# Fitting a helical minibinder to a YceI-like protein

Our target was a lipid/polyisoprenoid-binding YceI-like domain-containing protein from Rhodococcus, possibly one domain of it, with this sequence: MTDMRTLRASDDNVLEVRTGVTGKASSMGHRLTLLMREWTATVSEKAGELIGVDVTVEVDSLTVTDGEGGVTPMFGPEKAMARSNALKTLHSKDFPTIHYVSTEVTGTDEGYRLTGTLTVHGTERPHTVDLRVARVQEQWRASFETTVTQTDFGIEPYSQMFGAMKVVDDVVVTFDAGL

Our starting design was a minibinder of 63 residues: GFSEEEKEEILRAAAEYFEDNRPIILEALRRDRGLSPEDREREYERYKRKFMEGARKALEELR

Let me walk you around the site. One stretch of the target ran from Lys24 to Met28. Another began with a loop carrying Val71, Thr72 and Phe75 and continued into a helix bearing Pro77, Glu78, Met81 and Asn85. A third was a loop rich in nonpolar side chains, including Met161, Phe162, Ala164 and Met165.

The binder had two helices. A script made each variant from the best design so far, which I'll call the template. All structures and binding effects here were computed, and none was checked by experiment.

## Along the binder's second helix

The first variant changed the binder's Tyr47 to Gly, and in silico it looked like a downgrade. Neither it nor the starting design could be placed reliably on the target, so there were no contacts to compare. Glycine removes the whole side chain and tends to loosen a helix, and either effect might have mattered.

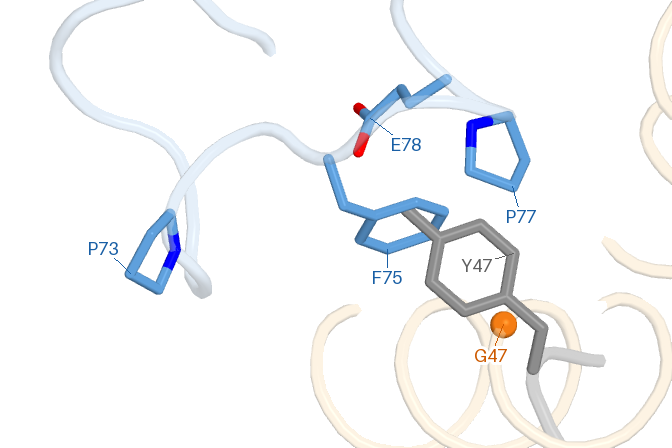
Tyr47 to Gly, with the old side chain in gray, the new residue in orange, and target Pro73, Phe75, Pro77 and Glu78 in blue. Dashes in these pictures mark polar contacts in a single prediction; the text goes by what most predictions agree on, which may be fewer bonds.

Changing the same Tyr47 to Glu rendered the modelled binder less sticky toward the target. Again there was no trustworthy pose. Glutamate is comfortable in a helix, so the two results together suggested that the tyrosine itself was useful. The starting design remained the template.

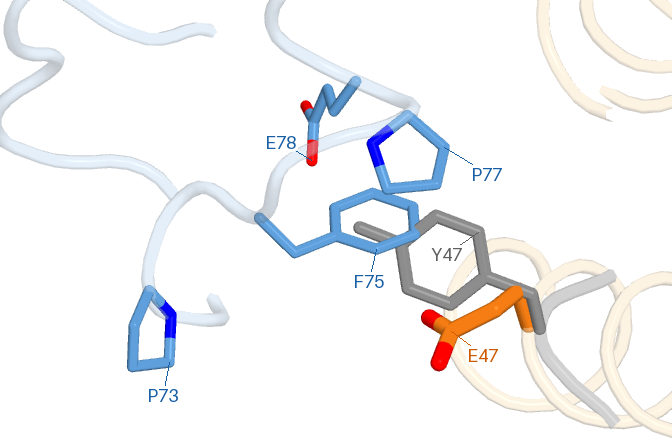
Tyr47 to Glu, shown with target Pro73, Phe75, Pro77 and Glu78.

With Ala55 changed to Ile, the binder was predicted to bind better. It now settled into a well-defined position, with the isoleucine against target Met28 and Val71. A larger nonpolar side chain could plausibly span two greasy neighbors that a lone methyl group would struggle to reach. This variant became the template.

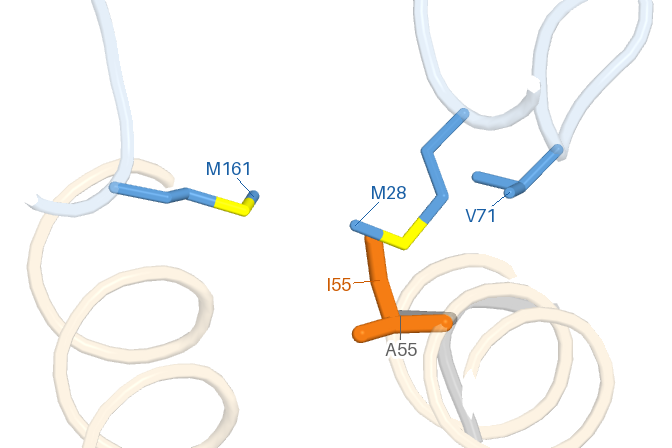
Ala55 to Ile, shown with target Met28, Val71 and Met161.

## Around the target's methionines and Lys24

The next variant combined Ile10 to Thr with Ile55 to Leu, and computationally it looked like a major downgrade. In the template, binder Ile10 had rested on target Met161, and binder Ile55 on target Met28 and Val71. The variant had no reliable placement. Threonine brought a polar group to a nonpolar contact and leucine moved a branch point, but I can't divide the blame between them.

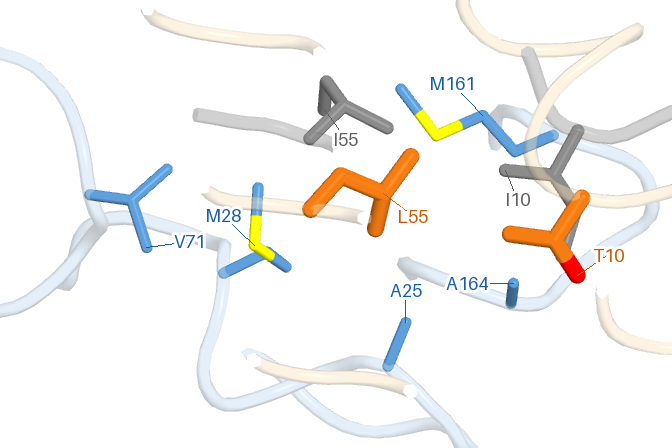
Ile10 to Thr and Ile55 to Leu, shown with target Ala25, Met28, Val71, Met161 and Ala164.

In the model, changing Asn21 to Phe on the binder's first helix made it less sticky. The asparagine had lain against target Met81, and with phenylalanine the pose became uncertain. You might expect an aromatic ring to suit methionine, as it often does, but perhaps this spot lacked the room.

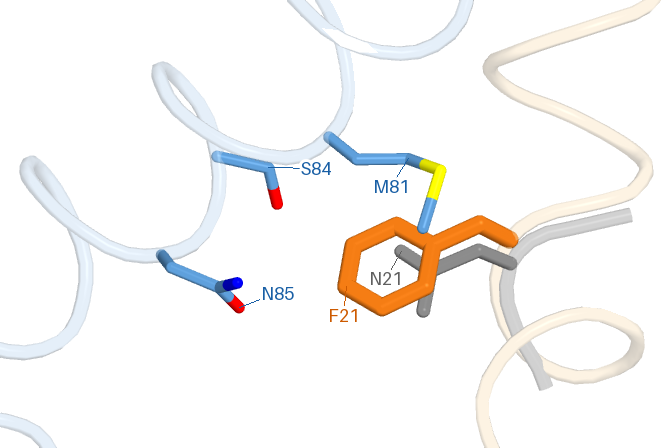
Asn21 to Phe, shown with target Met81, Ser84 and Asn85.

When Phe2 to Tyr and Ile25 to Leu were made together, the binder was expected to bind far worse. Its Phe2 had covered target Lys24 and Ala25, while its Ile25 had met target Pro77 and Met81. Both changes were chemically modest, yet no dependable pose survived them, and this variant alone could not show which mattered. The template still carried only Ala55 to Ile.

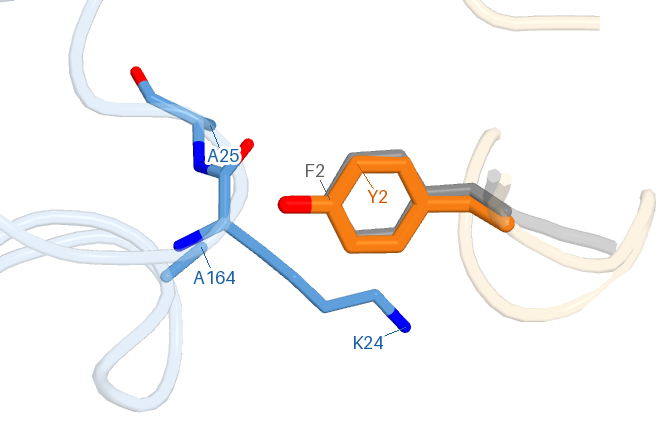
Phe2 to Tyr, with the variant laid onto the earlier design's pose beside target Lys24, Ala25 and Ala164.

## The target's Val71 loop and the adjoining helix

Checked in silico, Gly54 to Ala looked like an upgrade. The binder's glycine had just grazed target Val71, and the alanine brushed both Val71 and Thr72. Its neighbors shifted too: binder Ala58 gained contact with target Val71, while binder Phe51 and Ile55 lost theirs. With so little direct contact, the benefit may have come from a steadier helix or from that repacking. Ala54 joined Ile55 in the template.

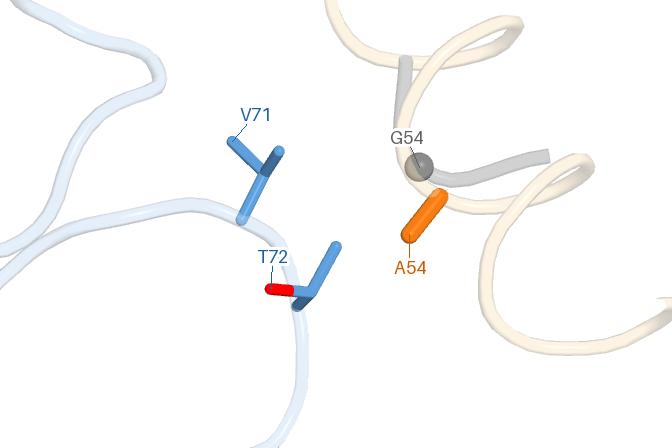
Gly54 to Ala, shown with target Val71 and Thr72.

Changing the binder's Asn21 to Gln left it far less sticky in the prediction. Where asparagine had leaned on target Met81, there was now no credible pose to inspect. Glutamine keeps the amide and adds just one methylene group. Since phenylalanine had also lost here, my inference is that this position suited a short side chain.

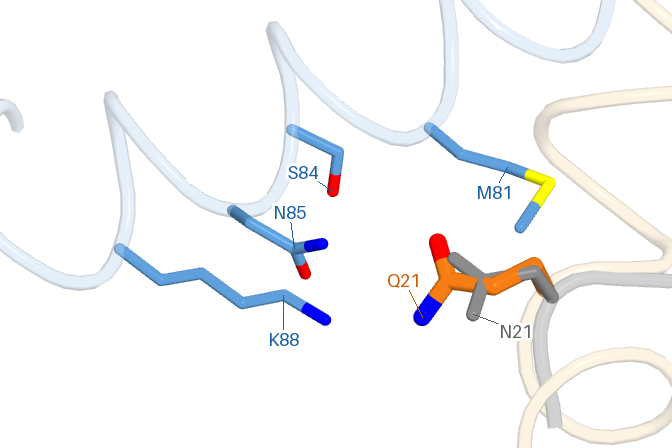
Asn21 to Gln, shown with target Met81, Ser84, Asn85 and Lys88.

## The target's Lys24, Met28 and Met161 patch

With Leu59 changed to Glu, predicted binding was far worse. Both side chains lay against target Met28, so a match between nonpolar groups gave way to a charge beside methionine, probably at a cost in lost hydration. Farther away, binder Ile24 slid from target Met81 to Ser84, binder Phe18 picked up target Met81, and binder Ala28 left target Pro77. The template kept its leucine.

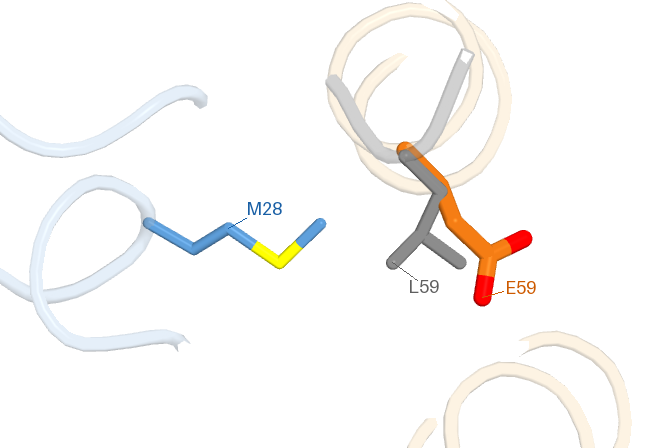
Leu59 to Glu, shown with target Met28.

Phe2 to Tyr then came up alone, and the calculation marked it as a large downgrade. The binder's ring still covered target Lys24 and Ala25, and the tyrosine even added a hydrogen bond to the backbone of that alanine. But binder Ile24 lost target Met81, and binder Ala28 lost target Pro77. Accommodating the hydroxyl may have shifted the helix, so a new hydrogen bond was no guarantee of progress.

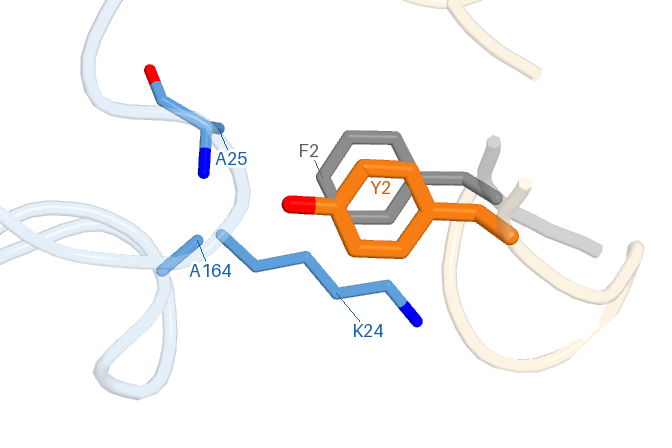
Phe2 to Tyr, shown with target Lys24, Ala25 and Ala164.

Changing Ile10 to Val made the modelled binder less sticky. Valine touched target Met161 just as isoleucine had, so the contacts alone did not explain the result. With one carbon fewer, it may simply have filled the space less well.

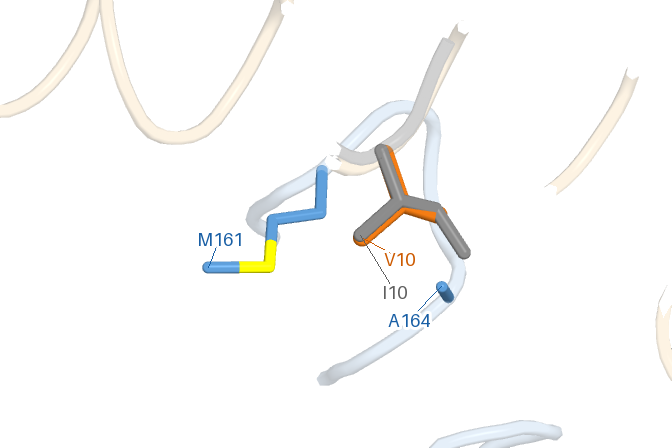
Ile10 to Val, shown with target Met161 and Ala164.

One turn along the binder's helix, Ala14 to Gly was predicted to weaken binding greatly. Both residues only skimmed target Met161, which told us little. I would suspect the helix itself, since alanine supports that shape and glycine makes it more costly to hold. None of the changes at this patch was carried forward.

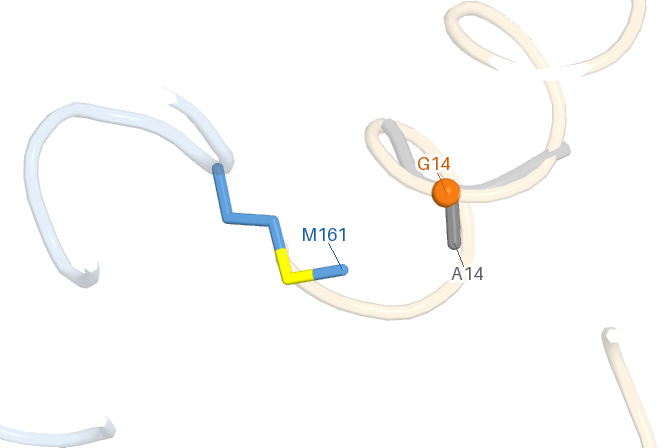
Ala14 to Gly, shown with target Met161.

## From the target's Phe75 across to its Met161 loop

Tested computationally, the binder's Tyr47 to Phe looked like a step down. The ring stayed against target Phe75 and Pro77, and binder Ile55 gained target Met161. However, binder Ile24 and Ala28 came away from target Met81 and Pro77, respectively. The hydroxyl had no identified hydrogen bond to the target in this template, so any part it played in seating the binder may have been indirect.

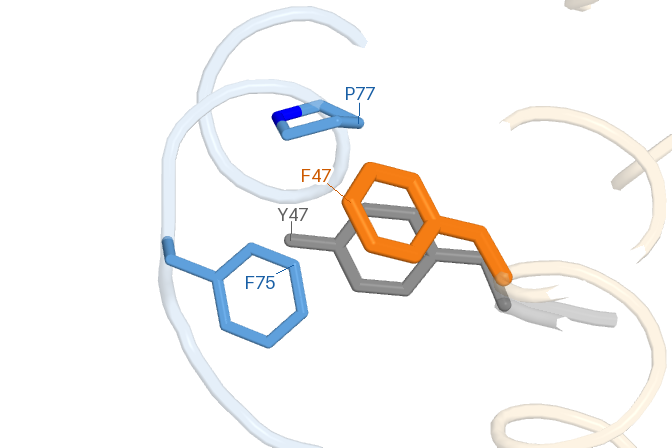
Tyr47 to Phe, shown with target Phe75 and Pro77.

In the model, Ala58 to Gly rendered the binder far stickier. Alanine had pressed against target Met28 and Val71, whereas glycine hardly reached them. Meanwhile binder Ile55 gained target Met161, and binder Glu6 lost its salt bridge to target Lys24.

Those contacts did not readily account for so large a gain. Possibly the methyl group had acted as a spacer, and removing it let the helix settle more comfortably. Notice that the same substitution had gone the opposite way at binder position 14. Gly58 entered the template.

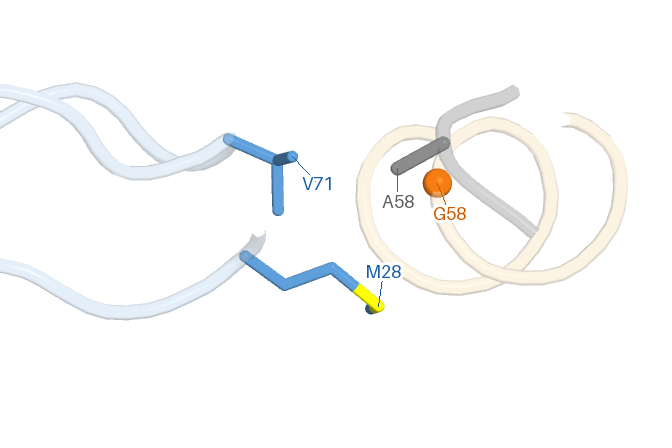
Ala58 to Gly, shown with target Met28 and Val71.

With Ile10 to Phe and Phe51 to Tyr made together, the binder was expected to bind better. Its Ile10 had touched only target Met161, but the new ring reached target Ala25, Met28, Met161, Ala164 and Met165. Binder position 51 lay against target Thr72 both before and after.

Elsewhere, binder Glu6 regained its salt bridge to target Lys24, and binder Ala14 closed onto target Met161. Binder Ile55 traded target Met161 for Thr72, and binder Ala54 lost target Val71. A ring filling a nonpolar hollow was the tempting explanation, and it fitted the earlier loss with valine, but neither change was tested alone. Both went into the template.

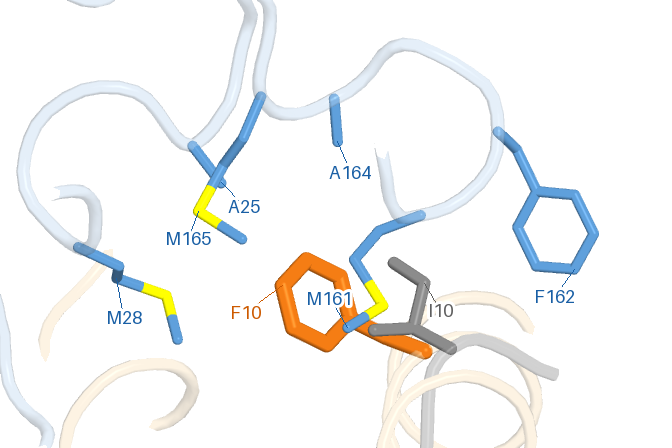
Ile10 to Phe, shown with target Ala25, Met28, Met161, Phe162, Ala164 and Met165.

## The target's helix around Pro77

Tyr47 to Phe was checked in silico on this new template, and it looked like a downgrade. Here the binder's tyrosine had nestled against target Phe75, Pro77 and Met81 and formed a hydrogen bond to target Glu78. Phenylalanine retained only the Pro77 contact, and binder Ala28 lost its own hold on that proline. The hydroxyl probably helped anchor the ring, and the template kept it.

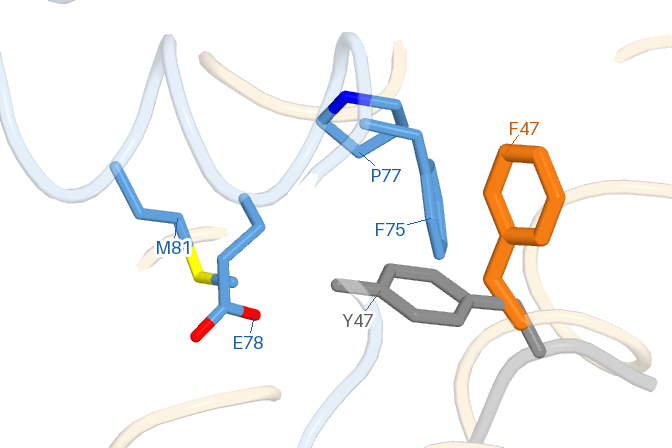
Tyr47 to Phe, shown with target Phe75, Pro77, Glu78 and Met81.

Pairing Ile24 to Val with Tyr47 to Phe left the binder far less sticky in the prediction. Binder position 24 kept target Ala80 but exchanged Met81 for Ser84. Binder position 47 kept target Phe75 and Pro77 but lost Met81 and the hydrogen bond to Glu78. Although binder Phe18 gained target Met81, binder Ala28 and Leu29 both left target Pro77. The drop exceeded that for Tyr47 to Phe alone, suggesting that the shorter valine added a cost, at least in this pairing.

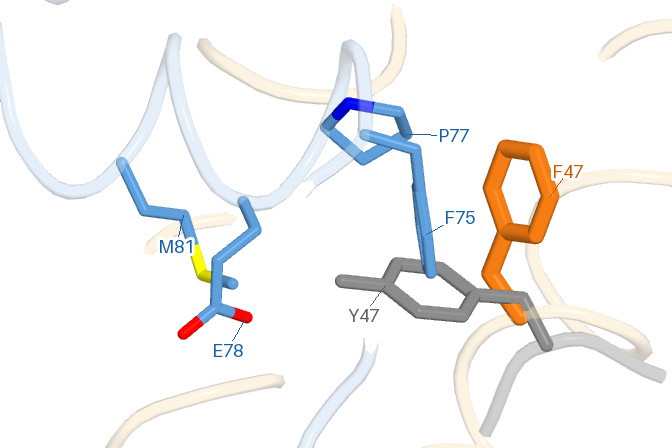
Tyr47 to Phe in the paired variant, shown with target Phe75, Pro77, Glu78 and Met81.

## The whole interface

The best design overall carried Ile10 to Phe, Phe51 to Tyr, Gly54 to Ala, Ala55 to Ile and Ala58 to Gly. It had a confidently modelled interface and was predicted to bind far better than the start.

Here is its sequence: GFSEEEKEEFLRAAAEYFEDNRPIILEALRRDRGLSPEDREREYERYKRKYMEAIRKGLEELR

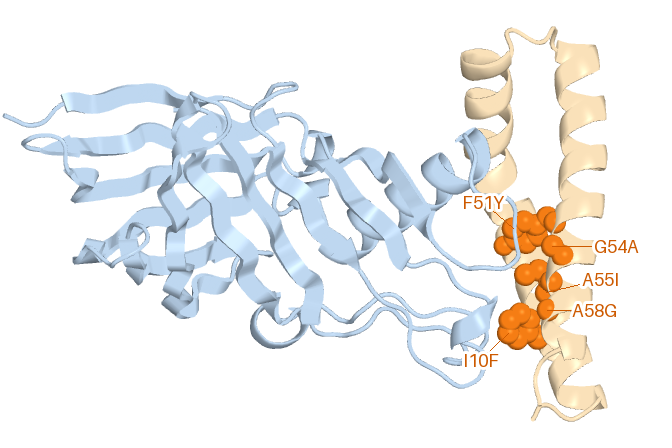
The whole final complex, with the target in pale blue, the binder in pale orange, and side chains that differ from the start as orange spheres.

So what did this target want? The predictions favored well-fitted nonpolar side chains around its methionines. Binder Phe10, introduced alongside Tyr51, lay between target Met28 and the Met161 loop, where binder Glu9, Ala13 and Ala14 also made contact. Binder Ile55, Leu59 and Leu62 gathered around target Met28, while binder Phe2 and Glu6 met target Lys24 with a ring and an opposite charge. Facing target Val71 and Thr72, small binder residues fared best, with alanine at 54 and glycine at 58.

Along the target's helix, the favored design covered Pro77 and Met81 using its own Ile24, Ile25, Ala28 and Leu29, together with a compact Asn21. Its Tyr47 and Tyr17 combined ring packing with hydrogen bonds to target Glu78 and Asn85, respectively, though Tyr17 was never varied.

As for what to avoid in the binder, the predictions argued against a negative charge at 59, a hydroxyl on the ring at 2, larger residues at 21, smaller ones at 10 or 14, and giving up the tyrosine at 47.